# Antibody replacements against a DUF6894 protein

The target is a DUF6894 domain-containing protein from Hyphomicrobiales: MKRYYFDLYNGDGLVSDENGQLFESPEQARAEAIRILHDIARDEMPDRDLVKITLKMRDTGGTQVLEASLTLNAAWTA

The starting antibody Fv, numbered sequentially along each chain: VH: EVQLVESGGGLVKPGGSLKLSCTASGFTSSVLYMSWVRQTPEKRLEWVAFITFLWGSKYYPDTVKGRFTISRDNAENTLYLQMSSLKSEDTAIYYCARHEISSRVYWGLGTTLTVSS VL: DIQMTQSPSSLSASLGGRVTITCKASQDIFNLVAWYQHKPGKGPRLLIHYADELAPGIPSRFSGSGSGRDYSFSISNLEPEDVATYYCLQYYSGRSFGAGTKLELK

Predicted starting complex, target first:
Amino acid sequence: MKRYYFDLYNGDGLVSDENGQLFESPEQARAEAIRILHDIARDEMPDRDLVKITLKMRDTGGTQVLEASLTLNAAWTA
Amino acid sequence: EVQLVESGGGLVKPGGSLKLSCTASGFTSSVLYMSWVRQTPEKRLEWVAFITFLWGSKYYPDTVKGRFTISRDNAENTLYLQMSSLKSEDTAIYYCARHEISSRVYWGLGTTLTVSS
Amino acid sequence: DIQMTQSPSSLSASLGGRVTITCKASQDIFNLVAWYQHKPGKGPRLLIHYADELAPGIPSRFSGSGSGRDYSFSISNLEPEDVATYYCLQYYSGRSFGAGTKLELK
Repeated sequence: MKRYYFDLYNGDGLVSDENGQLFESPEQARAEAIRILHDIARDEMPDRDLVKITLKMRDTGGTQVLEASLTLNAAWTA
Repeated sequence: EVQLVESGGGLVKPGGSLKLSCTASGFTSSVLYMSWVRQTPEKRLEWVAFITFLWGSKYYPDTVKGRFTISRDNAENTLYLQMSSLKSEDTAIYYCARHEISSRVYWGLGTTLTVSS
Repeated sequence: DIQMTQSPSSLSASLGGRVTITCKASQDIFNLVAWYQHKPGKGPRLLIHYADELAPGIPSRFSGSGSGRDYSFSISNLEPEDVATYYCLQYYSGRSFGAGTKLELK
């Protein structure tokens, strides 16, 4: 079991994680990171043409080991 | 330890207004979402307001939409619920909840609103 | 609006026993279900989220399962502290609680 921390960024704001979660593998932690991004998009998706949410996963030593982003980009084509 | 303290409940006549507050302390992680949930005298739990902290989006069920407004003061770590046009069915214990990342959810002990003539 | 139909409304069970509570959603909710414990004079306590995952610090005698519209919550090895009212919550679209299940010990 190893503890990972998830910090979120939207360009203006930061949500920091000082508690973390225990995972049996880094692959399970990565899956959780992606699930968090989906949850935020479901609840918070602003009505904008460009939205980006970035999650940075840190280990116990403070080292960033994963970065994941979810981007919505909408543009008129005609 | 994280603590949430609700205040501002009381007795109000139908058609009246009241503002609830919820002050958070003892946290080390940033807030992701906060919400208001009420327990009716019939022991039902009802979600009544939800605010996100990345973009500040606000959501309400139809039962309170247009009458209740959720807001926050980040400098004071305080969540508010402005209630107007109160009805007898709004009588409940009102809880605030703080959702942090990593699946941590914290709740207050509630503040009671009674709407009665 | 997504309705959560919770049953039974009340339960009575013995110490050390096992109980199961169910919730049926009015549409598919893709495992976005939480289970809460609520005791008088306290705030609700998150036990299970994502249908089957324990919240931080929750003992493994609590469990959840289900998919689609049909979800279950169980408590094994019942203890006196488990006397409470239990609620399901969907968070797929908005937030909707079940009506609650009051658990008493014999």

All structures and outcomes here are computed predictions, and none has been measured.

1. What follows from heavy-chain Thr28 to Ala and Ser29 to Val, with light-chain Tyr50 to Pro? In CDR-H1, Thr28 grazes target Glu18 and Ser29 hydrogen-bonds to Glu18 and Asn19; in CDR-L2, Tyr50 lies against target Arg35 and hydrogen-bonds to Asp39. Predicted binding is much weaker. Of these contacts, only a brush with Arg35 survives, so lost hydrogen bonds probably contribute.

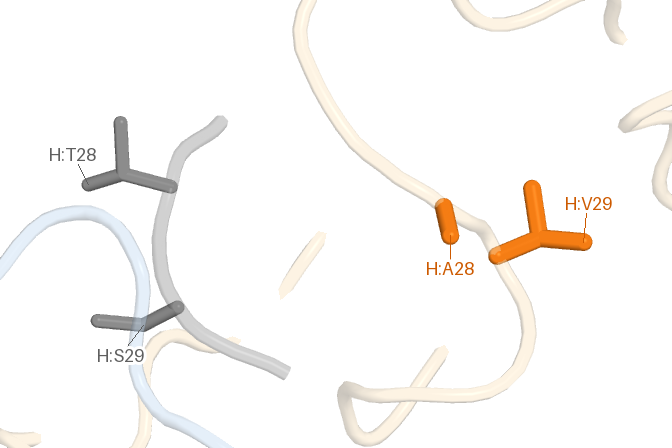
Heavy-chain Ser29 to Val and Thr28 to Ala, old binder overlaid on the new pose: old side chains gray, new orange, and no target residue (otherwise blue) near enough to draw. Each close-up shows one of several predicted models, with close polar atoms joined by dashes; the text counts only contacts that most of the models share.

2. What about heavy-chain Leu54 to Tyr, where CDR-H2 meets target Asn10, Val15 and Glu44? The prediction hardly moves. Tyrosine rests against target Leu8, Asn10, Ile40 and Glu44, apparently an even trade.

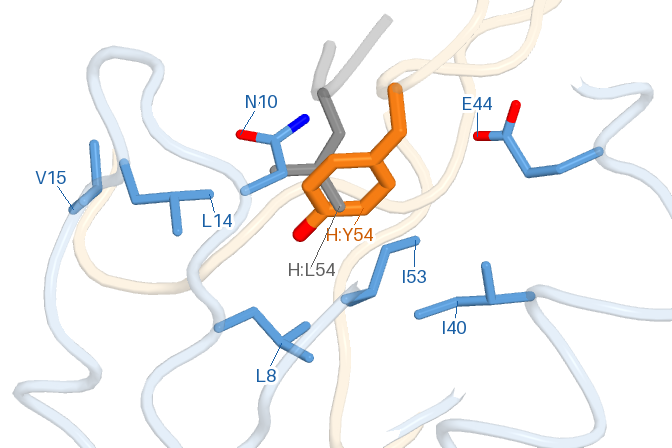
Heavy-chain Leu54 to Tyr, near target Leu8, Asn10, Ile40 and Glu44.

3. How does heavy-chain Ser29 to Asn fare, given serine's bonds to target Glu18 and Asn19? It comes out level in the prediction. Asparagine keeps the bond to the Glu18 backbone, which may suffice.

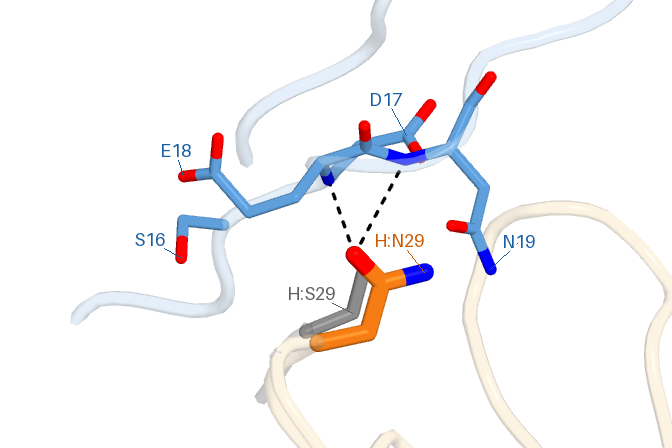
Heavy-chain Ser29 to Asn, beside target Asp17, Glu18 and Asn19.

4. What does light-chain Tyr50 to Leu do where the ring meets target Arg35 and Asp39? The modelled interface deteriorates sharply. No reliable pose emerges, though leucine's inability to replace the hydroxyl's hydrogen bond is a plausible cause.

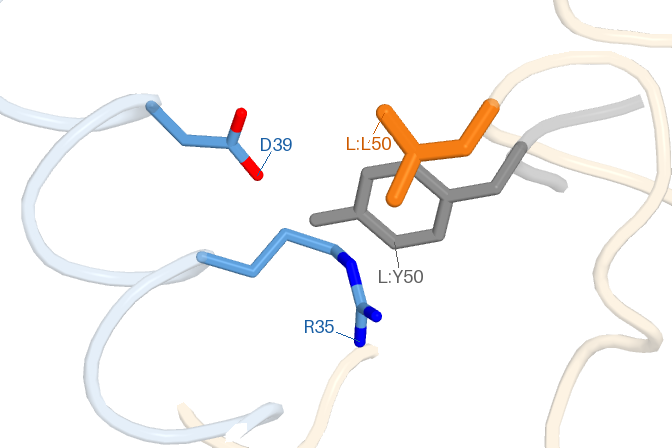
Light-chain Tyr50 to Leu, with target Arg35 and Asp39.

5. And light-chain Leu32 to Pro, where CDR-L1 leans on target Arg42? This replacement is expected to hurt. Proline scarcely reaches the arginine, suggesting that leucine's packing is useful.

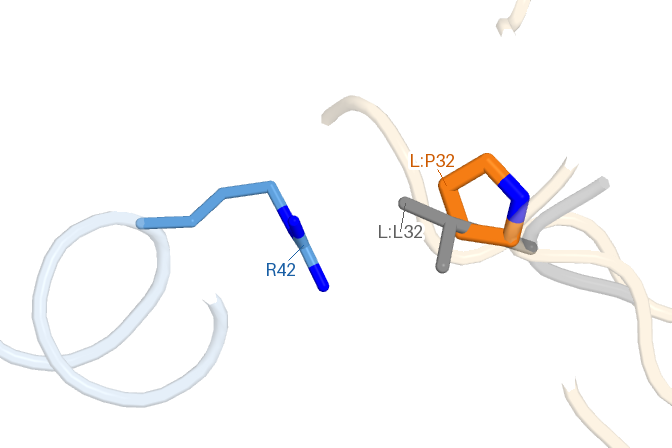
Light-chain Leu32 to Pro, beside target Arg42.

6. How does light-chain Tyr50 to Met suit the tyrosine's partners, target Arg35 and Asp39? The mutant falls far behind in the prediction. Methionine keeps Arg35 but loses Asp39, so nonpolar packing alone seems insufficient.

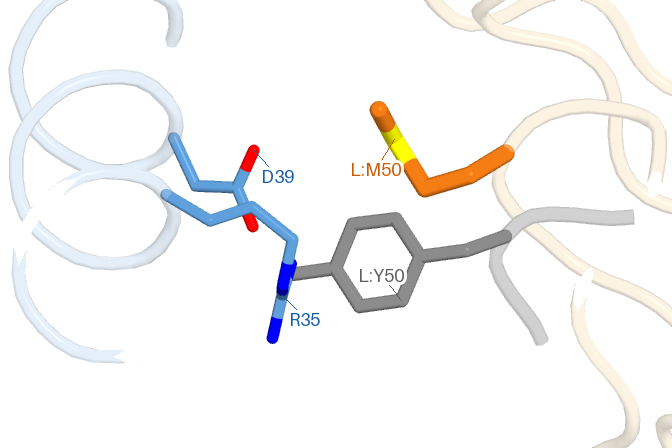
Light-chain Tyr50 to Met, with target Arg35 and Asp39.

7. What if heavy-chain Ser29 to Thr and Leu54 to Phe join light-chain Tyr92 to Lys? Ser29 bonds to target Glu18 and Asn19, Leu54 meets Asn10, Val15 and Glu44, and Tyr92 in CDR-L3 grazes Arg42. Predicted binding is about the same. Thr29 bonds backbone to backbone with target Ser16, Phe54 spreads to Leu8, Tyr9 and Gly13, and Lys92 stays peripheral. Gains and losses may cancel.

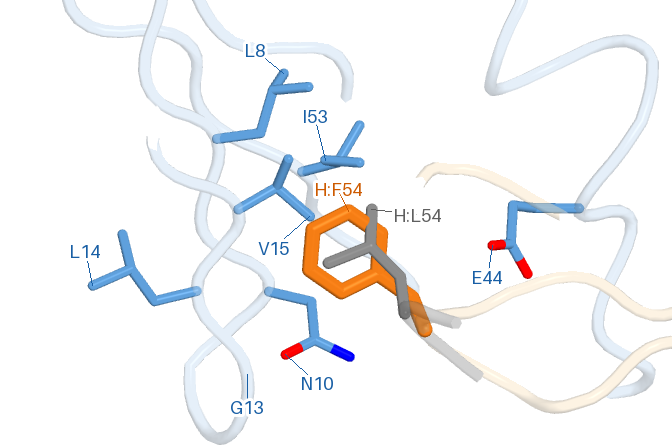
Heavy-chain Leu54 to Phe, among target Leu8, Asn10, Gly13 and Val15.

8. What comes of heavy-chain Thr52 to Gly, removing a CDR-H2 side chain that hydrogen-bonds to target Glu44? The modelled interface improves, and this becomes the parent sequence. Glycine hardly touches Glu44, but heavy-chain Trp55 now reaches target Ile40. Extra room or flexibility may let the loop settle.

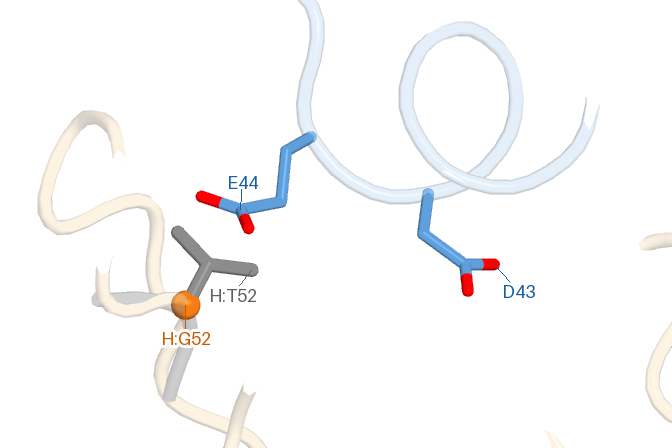
Heavy-chain Thr52 to Gly, near target Asp43 and Glu44.

9. Does heavy-chain Ser102 to Gln matter, where CDR-H3 bonds to target Asp17 and touches Gly20 and Gln21? The prediction is essentially unchanged. Glutamine adds contacts with target Tyr4, Phe6 and Phe23, perhaps offset by the cost of ordering a longer side chain.

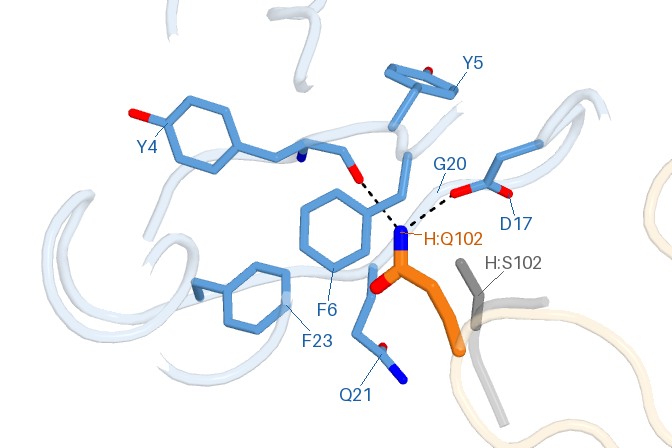
Heavy-chain Ser102 to Gln, among target Tyr4, Phe6, Asp17 and Phe23.

10. What about heavy-chain Thr28 to Ser, Ser30 to Ala and Ser103 to Gly? Ser30 touches target Val15 and hydrogen-bonds to Ser16, while Thr28 skims Glu18 and Asn19, and Ser103 skims Gln21 and Glu32. Together they are predicted to destabilize the complex greatly. Ser28's backbone bonds to target Asn19, but Gly103 loses contact and Ala30 gives up Ser16. Loosening CDR-H1 may be partly responsible.

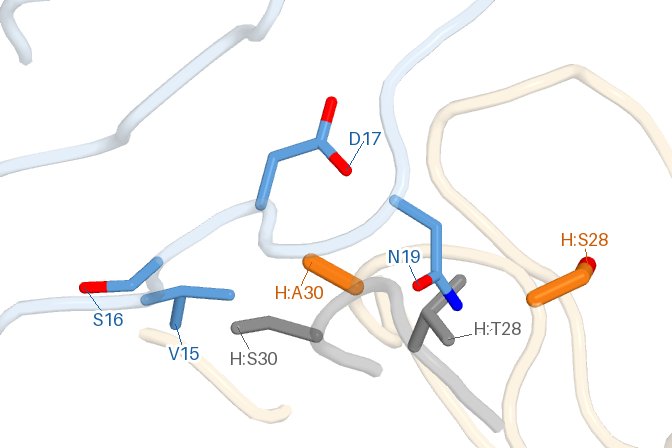
Heavy-chain Ser30 to Ala and Thr28 to Ser, old binder overlaid on the new pose, with target Val15, Ser16 and Asn19.

11. How do heavy-chain Phe50 to Leu and Ser102 to Leu combine with light-chain Tyr50 to Met? Phe50 meets target Asp43, Ser102 bonds to Asp17, and Tyr50 to Asp39. Predicted binding is far weaker. Those contacts fade, although Leu102 lies against target Gln21, Phe23 and Glu32. The methionine, already unfavorable alone, probably contributes.

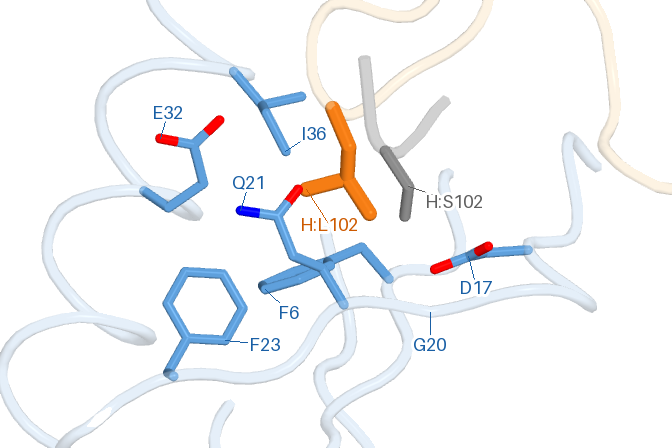
Heavy-chain Ser102 to Leu, near target Asp17, Gln21, Phe23 and Glu32.

12. What happens with heavy-chain Leu54 to Asn and Trp55 to Leu, plus light-chain Tyr92 to Asp? The heavy-chain pair covers a target patch including Leu8, Ile40, Pro46 and Ile53; Tyr92 brushes Arg42. The mutant comes out far behind in the prediction. It has no dependable pose, possibly because too much nonpolar surface is gone.

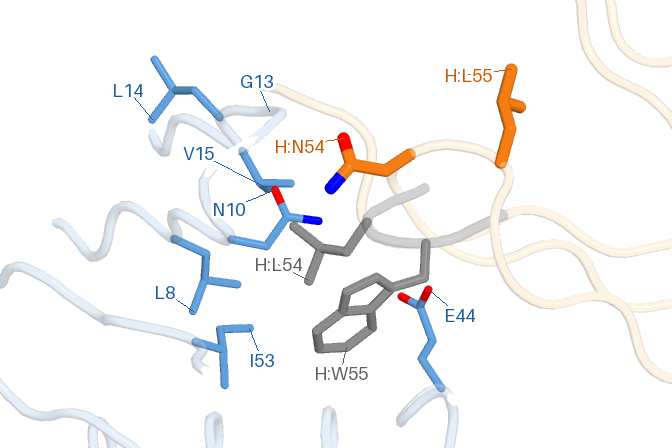
Heavy-chain Trp55 to Leu and Leu54 to Asn, overlaid on the earlier pose, with target Leu8, Asn10, Glu44 and Ile53.

13. And heavy-chain Arg104 to Tyr with light-chain Tyr50 to Lys and Tyr91 to Gln? Arg104 bonds to the target's Gly20 backbone and Tyr50 to Asp39, while Tyr91 skims Arg42 and Asp43. The modelled interface deteriorates severely. None of the new residues holds a stable contact. Lysine may be repelled by target Arg35, but its effect is not isolated.

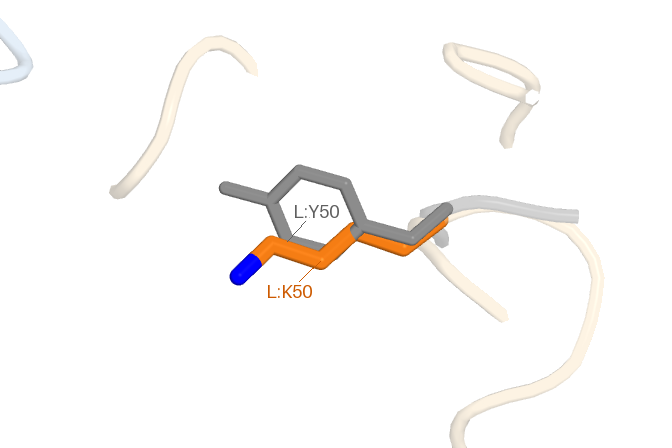
Light-chain Tyr50 to Lys, old binder overlaid on the new pose, with no target residue near enough to draw.

14. How does heavy-chain Leu54 to His fare where leucine contacts target Leu8, Asn10, Val15, Ile40 and Ile53? It is expected to hurt. Histidine adds a hydrogen bond to target Glu44 but stops packing against Asn10 and Val15. Since tyrosine and phenylalanine are tolerated in the earlier parent sequence, polarity seems a likelier problem than size.

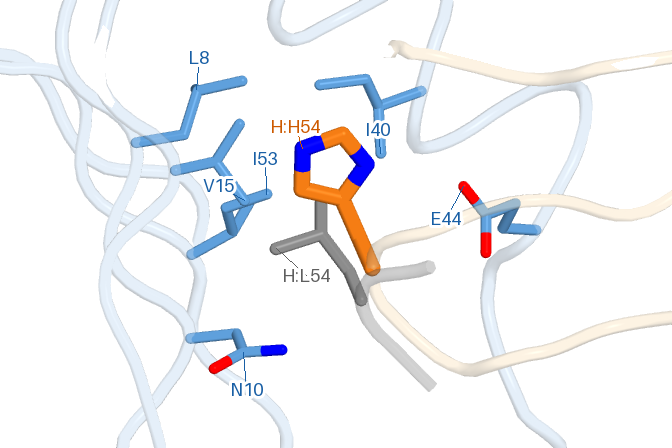
Heavy-chain Leu54 to His, among target Asn10, Val15, Ile40 and Glu44.

15. What of heavy-chain Trp55 to Ile and Ile101 to Lys, with light-chain Tyr50 to Arg? Trp55's target partners include Pro46, Val51 and Ile53, Ile101's include Phe6, Leu8 and Ile36, and Tyr50's are Arg35 and Asp39. Predicted binding is much weaker. Without a trustworthy pose, lost aromatic packing and badly placed positive charges remain only suspects.

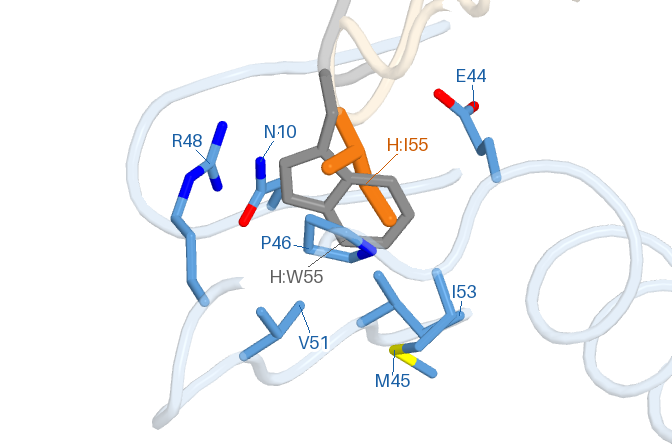
Heavy-chain Trp55 to Ile, with target Glu44, Pro46, Val51 and Ile53.

16. What does heavy-chain Phe53 to Gly do, when this CDR-H2 residue only brushes target Glu44? It is predicted to stabilize the complex and joins Gly52 in the parent sequence. Its backbone now hydrogen-bonds to Glu44, perhaps because glycine allows a closer approach.

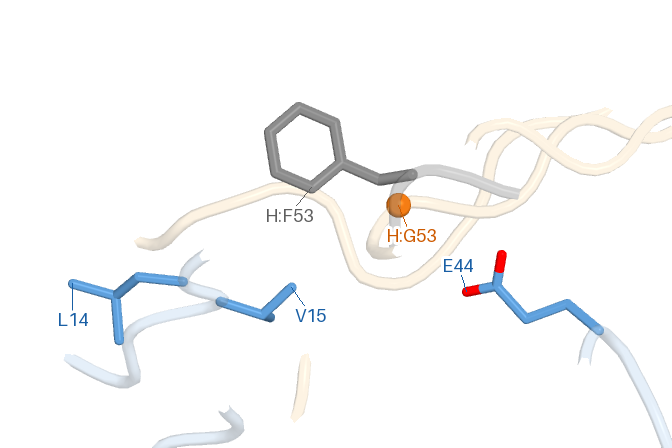
Heavy-chain Phe53 to Gly, near target Leu14, Val15 and Glu44.

17. How about heavy-chain Tyr59 to Val, at a CDR-H2 position now skimming target Asp43, Glu44 and Met45? Predicted binding holds steady. Valine still brushes Asp43, and the ring apparently contributes little.

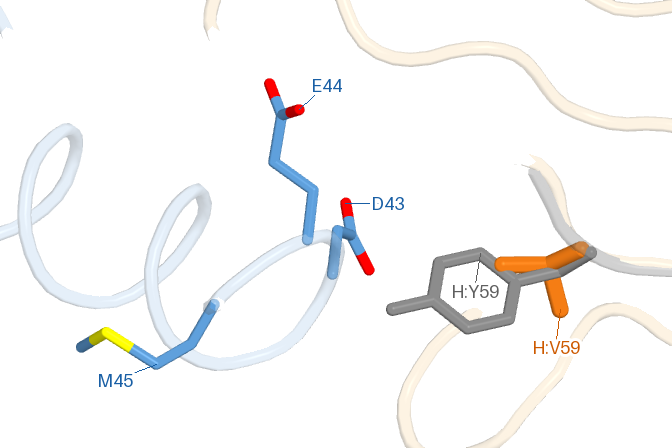
Heavy-chain Tyr59 to Val, beside target Asp43, Glu44 and Met45.

18. What follows from heavy-chain Ser30 to Asp, Ile101 to Val and Ser103 to Arg? Ser30 holds target Val15 and Ser16, Ile101 meets Phe6, Leu8, Val15 and Asp17, and Ser103 grazes Gln21 and Glu32. The mutant comes out ahead in the prediction and becomes the parent sequence. Asp30 preserves serine's contacts, Val101 sits against target Phe6, Asp17 and Ile36, and Arg103 forms salt bridges with Glu32 and Asp39 despite nearby Arg35. That charge pairing may help, though no replacement is tested alone.

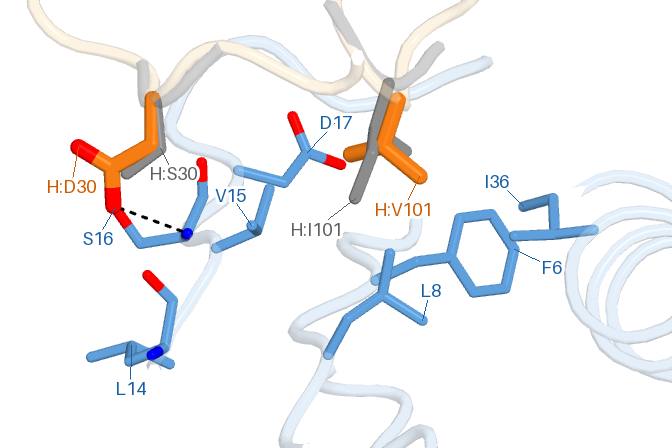
Heavy-chain Ile101 to Val and Ser30 to Asp, with target Phe6, Val15, Ser16, Asp17 and Ile36.

The best design, far ahead of the start in the prediction, carries heavy-chain Ser30 to Asp, Thr52 to Gly, Phe53 to Gly, Ile101 to Val and Ser103 to Arg: VH: EVQLVESGGGLVKPGGSLKLSCTASGFTSDVLYMSWVRQTPEKRLEWVAFIGGLWGSKYYPDTVKGRFTISRDNAENTLYLQMSSLKSEDTAIYYCARHEVSRRVYWGLGTTLTVSS VL: DIQMTQSPSSLSASLGGRVTITCKASQDIFNLVAWYQHKPGKGPRLLIHYADELAPGIPSRFSGSGSGRDYSFSISNLEPEDVATYYCLQYYSGRSFGAGTKLELK

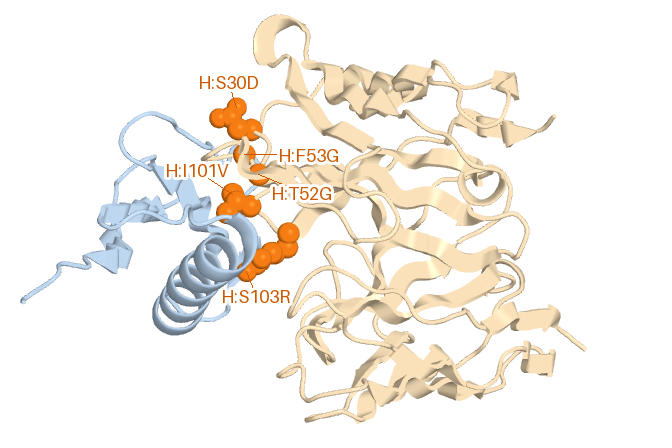
The final complex, target pale blue and binder pale orange, with side chains that differ from the start as orange spheres.

So what does this target want? Most clearly, the predictions favor light-chain Tyr50, which both packs against target Arg35 and hydrogen-bonds to Asp39, supported by light-chain Leu32 against target Arg42. In the heavy chain, they favor glycines at 52 and 53 beside large hydrophobic residues at 54 and 55, which cover the target's nonpolar patch while the loop backbone bonds to Glu44.

Less certainly, because the evidence comes mostly from combined replacements, they favor hydrogen-bonding residues at heavy-chain 29 and 30, a branched nonpolar residue at 101, and arginine at 103 facing the target's acidic helix residues. They argue against replacing light-chain Tyr50, putting proline at light-chain 32, or making heavy-chain 54 markedly more polar.